The target was a (2Fe-2S) ferredoxin domain-containing protein from Zavarzinia.

Target sequence: MAKDTGKALNTGWDDIVLVCAKCERKLKGGFGPSGKKDLSKVLARALDEQGARIGVVETLCLDVCPRGGVTALLASRPGRFSVIREGTPVEDALAALDLDEAQSG

Starting nanobody, numbered sequentially rather than by an antibody scheme: EVQLVESGGGLVQPGGSLRLSCAASGRTSIIKIMAWFRQAPGQEREFVAGIIWKDGETLYADSVRGRFTNSRDNSKNTLYLQMNSLRAEDTAVYYCAANYISLRKYMREPKFYKYWGQGTLVTVSS

Structure prediction before any mutation:
């Protein structure tokens, strides 16, 4: 059991996509081929299928409240929020996050 | 939804040149990165060269740097590989690959690529 504060565990992730859970609950889906999936699940599946070592984690409200969309960001770039509109294909959602620029800089 | 077709392979003498083409069709607007891999019998698939589609930034495997040149024609959605100064160890099936995620760090990894062509054989022999 991990009972000691300060003990580190290596995740093997190169970055983390943080997705606003409140935005997802308000939107109740809106992504994927059927339009019924949460953004976080669609992103996680796509990254996993491609072998990218990038985690997708839901987070508490980011105080950005978009209409018809979900706020997300990269942990490596905490000062840049992206709003991903309902119905955005996974390819375009990943492009909006600009994963390559974040990893290079 | 994206199809890749390689062409241009063949038999060539050591020191010779070949130009490979990879034509993309279908839903090509989603392509963000493309690459060439090669596989010789009994070996793992090896990265050769990759390109970020938007700006044309290219990376090469050390074994081909200075001999191979990657280039693209955006209007035809076609990736080219100019192979000069060919050696026997360049003999392999050459595969074109593409992905809709632009992750430079993963460019060298075959698992990263969602779309693959069926390959074109390059044989370098005297």
């Amino acid at each position: 059991m991990a009972k000691d504060t300060g003990k580190a565990l290596n995740t093997g992730w190169d970055d983390i996509v943080l997705v606003c859970a409140k935005c997802e609950r308000k939107l109740k889906g809106g992504f994927g081929p059927s339009g019924k999936k949460d953004l976080s699940k669609v992103l996680a599946r796509a990254l996993d299928e491609q072998g990218a070592r990038i985690g997708v984690v839901e987070t508490l409200c980011l105080d950005v409240c978009p209409r018809g969309g979900v706020t997300a960001l990269l942990a490596s770039r905490p000062g840049r929020f992206s709003v991903i509109r309902e119905g955005t294909p996974v390819e375009d959602a990943l492009a909006a996050l600009d994963l390559d620029e974040a990893q290079s800089g | 939804e994206v199809q890749l077709v390689e062409s241009g392979g063949g038999l060539v003498q050591p020191g010779g040149s070949l130009r490979l083409s990879c034509a993309a069709s279908g839903r090509t607007s989603i392509i963000k990165i493309m690459a060439w891999f090669r596989q010789a019998p009994g070996q793992e698939r090896e990265f050769v060269a990759g390109i970020i589609w938007k700006d044309g930034e290219t990376l090469y495997a050390d074994s081909v740097r200075g001999r191979f040149t990657n280039s693209r024609d955006n209007s035809k959605n076609t990736l080219y590989l100019q192979m000069n100064s060919l050696r026997a160890e360049d003999t392999a099936v050459y595969y074109c690959a593409a992905n809709y995620i632009s992750l430079r760090k993963y460019m060298r990894e075959p698992k990263f690529y969602k779309y693959w062509g069926q390959g074109t054989l390059v044989t370098v022999s005297s």

All structures and binding outcomes here were computed, not measured.

The first trial changed the binder's Arg104 to Asn and Tyr106 to Ile, both in CDR3, and came out behind the starting design in the prediction. Arg104 had formed a salt bridge with the target's Asp100, while Tyr106 had hydrogen-bonded to target Asp14 and the backbone of Arg53. Asn lacks the charge and Ile the hydroxyl, and the variant could not be placed reliably. The starting sequence remained the working design.

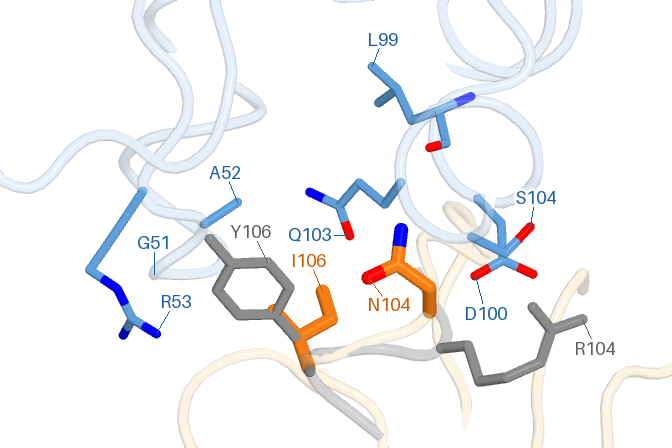
Arg104 to Asn and Tyr106 to Ile, laid onto the earlier pose near target Arg53 and Asp100, with old side chains gray, new ones orange and target residues blue. These views use one predicted model apiece and draw its polar contacts as dashes; the text counts only contacts that most of the models share.

Ile30 to Leu in CDR1, with Tyr100 to Asp in CDR3, ranked lower. Both original residues had rested against the target's Glu91, and Tyr100 had also touched target Leu94 and hydrogen-bonded to Gln50. No dependable pose emerged, perhaps because a short acid was a poor neighbour for a glutamate and a leucine.

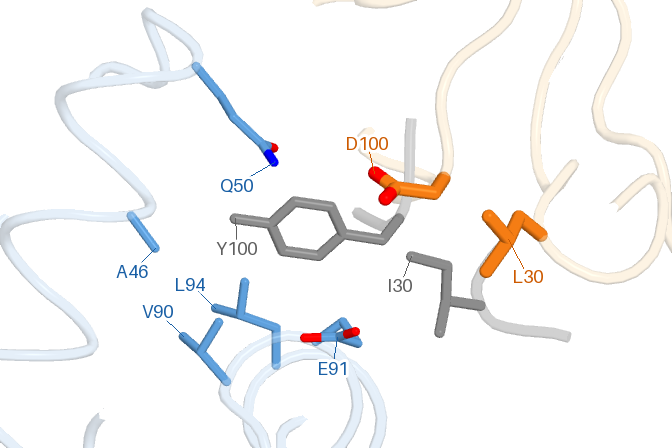
Ile30 to Leu and Tyr100 to Asp beside target Gln50, Glu91 and Leu94.

With Ile101 to Tyr and Phe112 to Asp in CDR3, the binder came out behind. Ile101 had lain against target Gln50 and Leu94, where a rigid ring may have been hard to fit. Phe112 had bonded to that same Gln50 backbone to backbone, which Asp could do in principle. The variant's placement was uncertain.

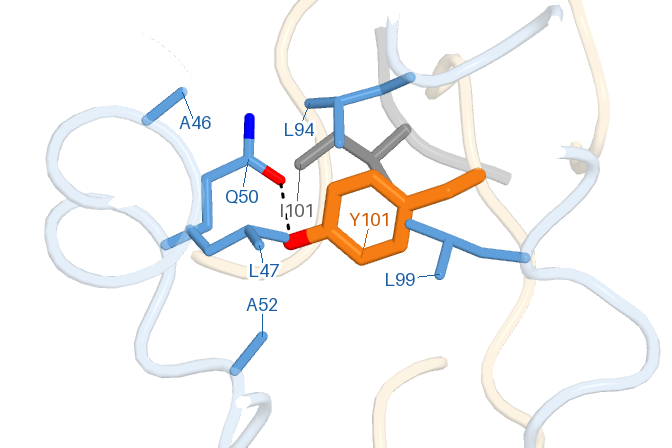
Ile101 to Tyr among target Leu47, Gln50, Leu94 and Leu99.

Lys32 to Asn in CDR1 and Ile52 to Phe in CDR2 together ranked lower. The original side chains had only grazed the target, at Ala95 and Asp100 respectively, so the contacts did not explain why the variant found no clear pose.

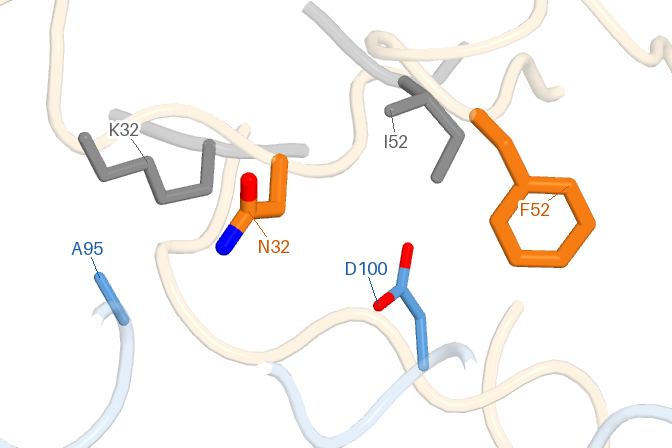
Lys32 to Asn and Ile52 to Phe near target Ala95 and Asp100.

The next trial paired Ile52 to Asn with Lys105 to Tyr in CDR3 and came out behind. Lys105 had touched the target's Gln103 and formed a salt bridge with its Asp14. Losing that charge seemed a likelier cause of the unsettled pose than changing the peripheral Ile52, though the two were not separated.

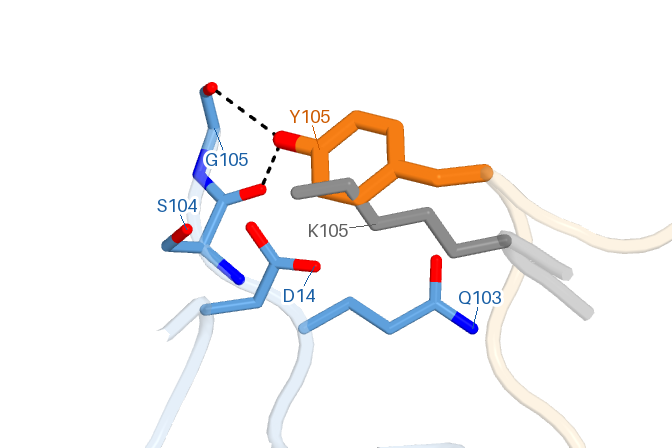
Lys105 to Tyr beside target Asp14 and Gln103.

Asn99 to Gln and Lys105 to Asn, both in CDR3, also ranked lower. Gln lengthened an amide that had hydrogen-bonded to target Gln50, and Asn could not replace the salt bridge to target Asp14. The model gave no trustworthy arrangement.

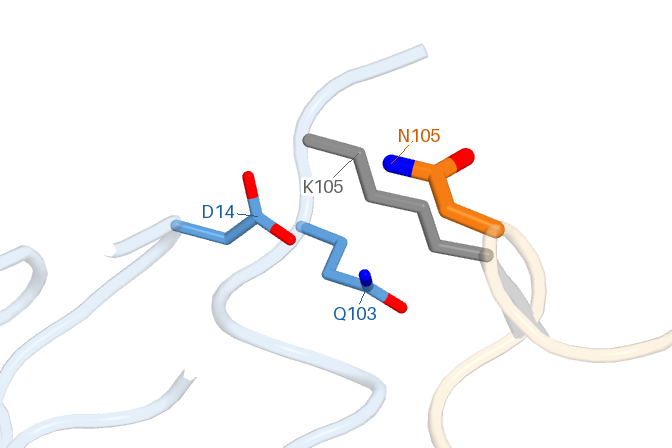
Lys105 to Asn with target Asp14 and Gln103.

Changing Arg27 to Ile in CDR1 and Tyr106 to Phe put the binder behind in the prediction. Ile removed the charge that had paired with target Glu91. Phe kept the ring that had covered target Ala52 and Arg53 but dropped its hydroxyl. Either loss could have left the pose undefined.

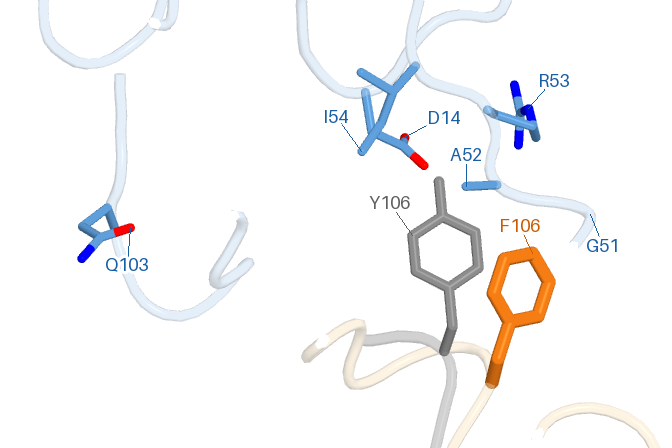
Tyr106 to Phe near target Asp14, Ala52 and Arg53.

Tyr106 to Phe, this time with Phe112 to Tyr, ranked lower as well. The pair merely moved a hydroxyl from one ring to another, yet no reliable complex was modelled. This suggested that the hydrogen bonding of Tyr106 helped the starting design, although the second substitution could have contributed.

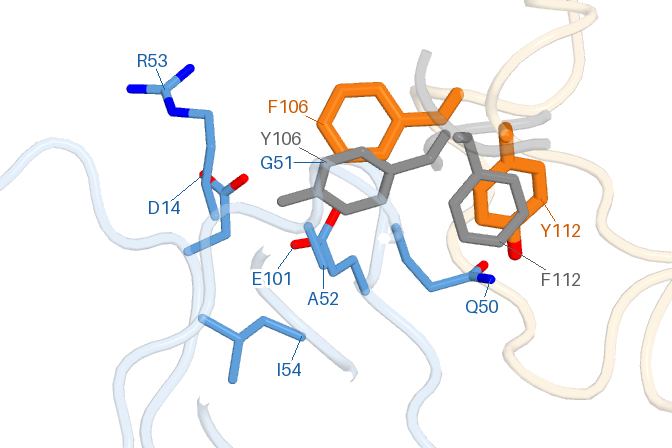
Tyr106 to Phe and Phe112 to Tyr around target Asp14, Gln50 and Arg53.

A trial of Tyr100 to Asp with Phe112 to Ile came out behind. Both positions had held the target's Gln50, and both lost an aromatic ring. The binder's position was again unresolved, consistent with an acid being unwelcome near target Glu91.

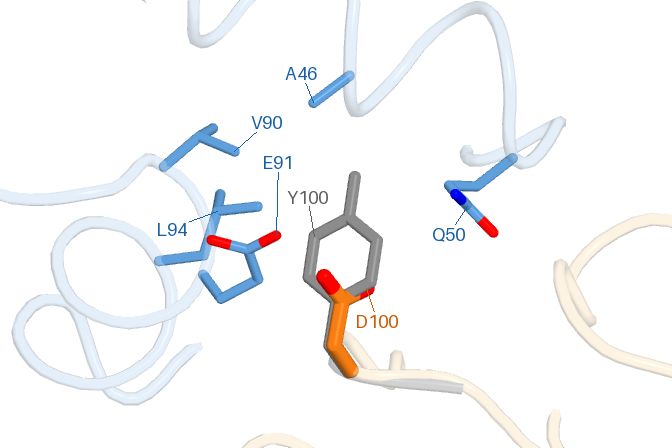
Tyr100 to Asp, laid onto the earlier pose, with target Gln50, Glu91 and Leu94.

The variant carrying Tyr106 to Val and Phe112 to Leu ranked lower. Val was probably too short, and too nonpolar, to bridge the target's Asp14 and Arg53 as Tyr had. With no convincing pose, the effect of Leu on the backbone bond to target Gln50 was unknown.

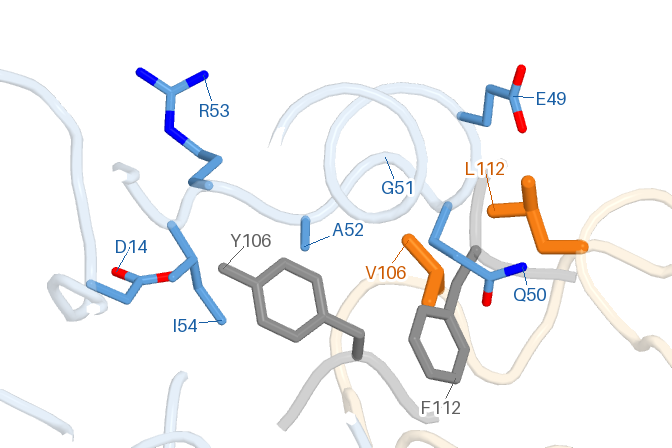
Tyr106 to Val and Phe112 to Leu near target Asp14, Gln50 and Arg53.

Leu103 to Phe and Arg104 to Leu, neighbours in CDR3, came out behind. Leu103 had nestled against the target's hydrophobic Ile54 and Leu99. Phe added bulk there, while Leu at 104 gave up the salt bridge to target Asp100. As in the other trial that removed this arginine, the binder did not dock clearly.

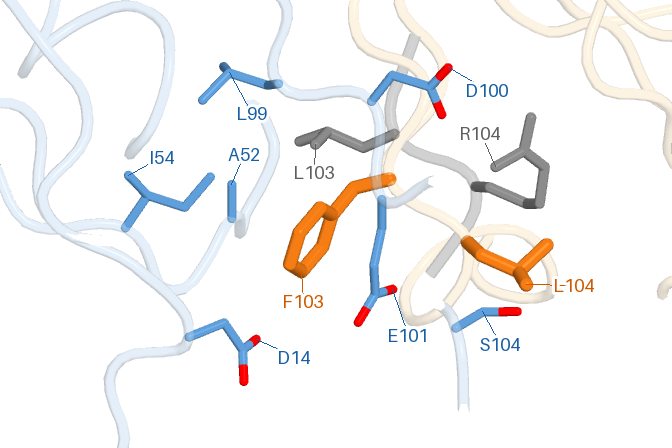
Leu103 to Phe and Arg104 to Leu beside target Ile54, Leu99 and Asp100.

Asn99 to Gly with Tyr113 to Trp, both in CDR3, ranked lower. Gly removed the amide that had bonded to target Gln50 and may have loosened the loop, whereas Tyr113 had made no lasting contact. The pose was uncertain, and the starting sequence was still the working design.

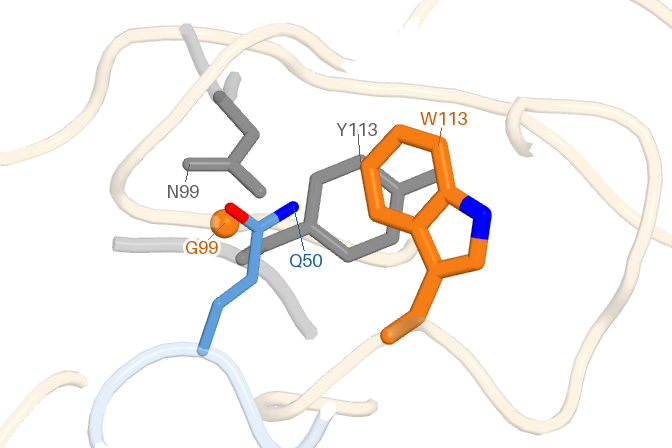
Asn99 to Gly and Tyr113 to Trp near target Gln50.

Ser102 to Thr and Lys114 to Ala in CDR3 came out ahead in the prediction, and both entered the working design. Ser102 had only brushed the target's Leu99 and Asp100, but Thr lay against that Asp100 and bonded to Leu99 backbone to backbone. Its branched side chain may have steadied an extended backbone. Position 114 made no steady contact either way, though an indirect effect remained possible. Elsewhere, the binder's Lys32 gained a salt bridge to target Asp98, its Arg104 and Lys105 gained backbone hydrogen bonds to target Glu101, and its Arg27 lost the bridge to target Glu91.

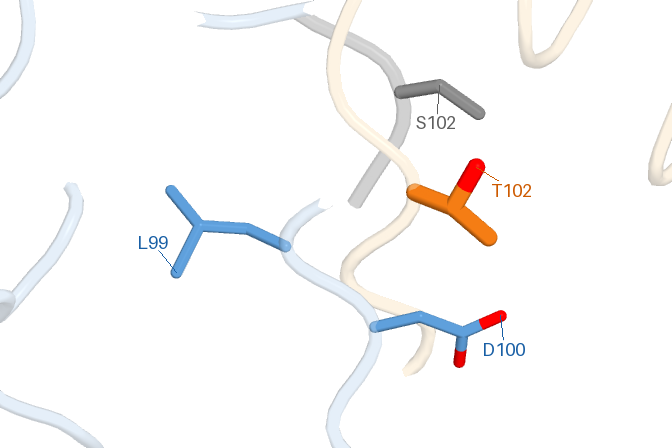
Ser102 to Thr with target Leu99 and Asp100.

Leu103 to Phe with Tyr106 to Glu ranked about level with the working design and was not kept. Phe touched target Ala52 instead of Ile54, Leu99 and Glu101. Glu lost the tyrosine's hydrogen bonds and sat near the like charge of target Glu101. New contacts, including binder Ile30 with target Asp92 and binder Lys32 with the backbone of target Ala95, may have compensated. Tyr106 thus appeared dispensable in this background.

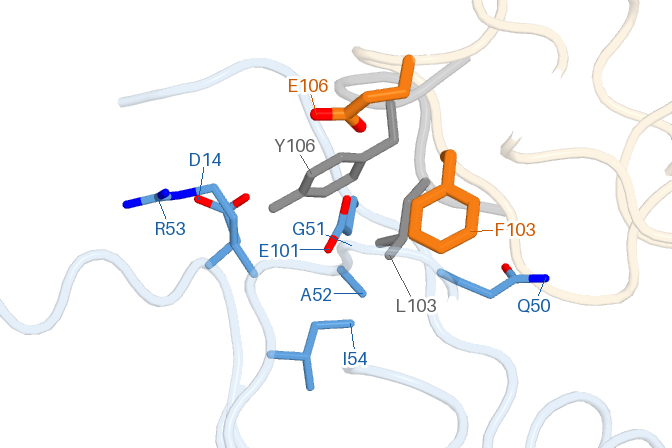
Leu103 to Phe and Tyr106 to Glu among target Ala52, Ile54 and Glu101.

Ile101 to Met and Tyr113 to Trp came out far ahead, and both were carried forward. Ile101 had touched the target's Leu94 and Leu99, and Met kept these while also reaching Leu47. A flexible, unbranched side chain plausibly fitted this leucine cluster better than Ile or Tyr. Trp only skimmed target Gln50, but its share was not isolated. The binder's Arg104 also gained a salt bridge to target Glu101, its Ile30 met target Asp92, and its Lys32 bonded to the backbone of target Ala95.

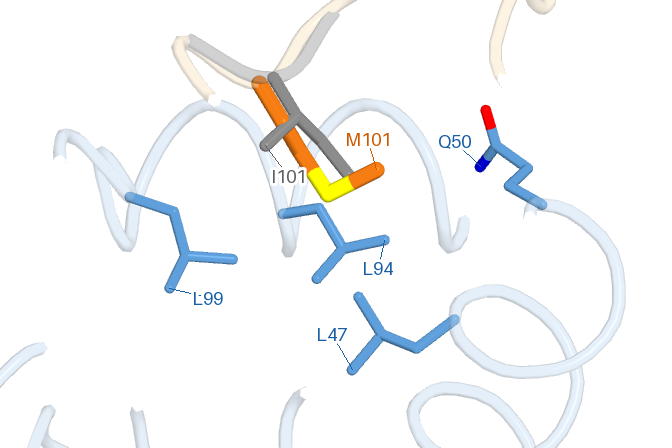
Ile101 to Met among target Leu47, Leu94 and Leu99.

Arg27 to Lys and Asn99 to Gly left the ranking essentially unchanged, and neither was adopted. Lys preserved the salt bridge that Arg27 by then made with target Asp92, suggesting that either positive residue served. Gly lost the hydrogen bond to target Gln50, while the backbone of binder Phe112 gained one. Unlike the starting design, this background seemed able to spare Asn99.

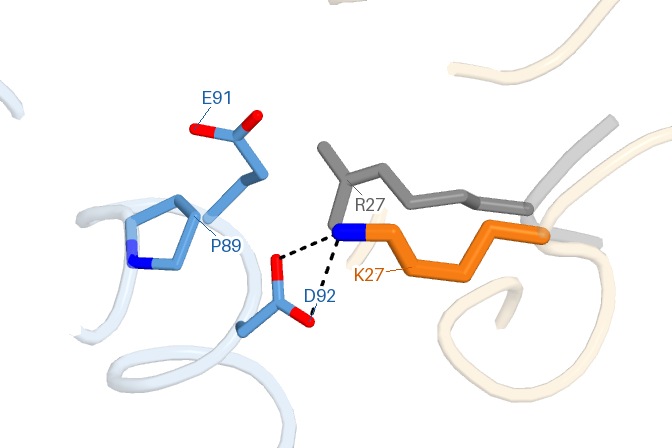
Arg27 to Lys near target Glu91 and Asp92.

Ile52 to Thr with Pro110 to Leu in CDR3 ranked about the same, so the working design stood. Neither position had a steady contact before or after. The binder's Ile30 lost touch with target Asp92 and its Lys54 lost a salt bridge to target Asp100, at no evident cost.

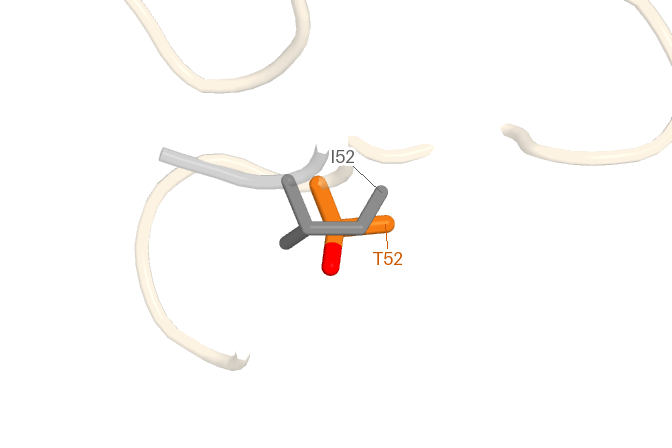
Ile52 to Thr, with no target residue close enough to be drawn.

Thr102 to Lys and Trp113 to Asn came out far behind. Lys kept the backbone bond to target Leu99 and added a salt bridge to target Asp100, while Asn grazed target Gln50 as Trp had. However, the binder's Lys54 lost its own bridge to Asp100, and its Ile30 and Lys32 lost contacts with target Ala95. The new lysine may have displaced an existing partner, or Trp may have been supporting the loop. The contacts did not fully explain so large a drop.

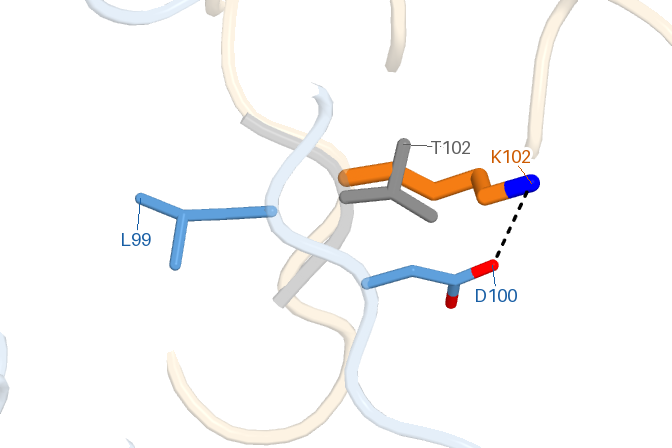
Thr102 to Lys with target Leu99 and Asp100.

The best design carried Ile101 to Met, Ser102 to Thr, Tyr113 to Trp and Lys114 to Ala. It ranked far higher than the start, with moderate confidence in its predicted interface.

Final sequence: EVQLVESGGGLVQPGGSLRLSCAASGRTSIIKIMAWFRQAPGQEREFVAGIIWKDGETLYADSVRGRFTNSRDNSKNTLYLQMNSLRAEDTAVYYCAANYMTLRKYMREPKFWAYWGQGTLVTVSS

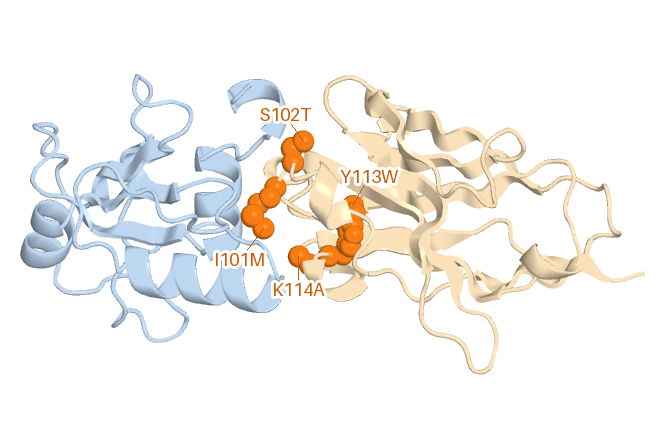
The final complex, with the target pale blue, the binder pale orange and the side chains that differ from the start as orange spheres.

The predictions favored an interface carried mainly by binder positions 100 to 106, although every trial changed a pair of residues, so single assignments remained inferences. The hydrophobic centre had Tyr100 against target Gln50 and Leu94, a flexible Met101 in the cluster of target Leu47, Leu94 and Leu99, and Leu103 against target Ile54. Between them, a small, branched Thr102 accompanied backbone pairing with target Leu99.

Around this centre, the predictions favored positive side chains facing the target's acids: Arg104 at Asp100 and Glu101, Lys105 at Asp14, Lys32 at Asp98, and Arg or Lys at position 27 near Asp92. The binder's Tyr106 and Asn99 supplied hydrogen bonds but appeared replaceable in later backgrounds, and Trp113 was worth keeping despite its slight contact. The changes to avoid were an acid at binder position 100, loss of charge at 104 or 105, and possibly a ring at 101 or a lysine at 102, where an added salt bridge did not bring a better prediction.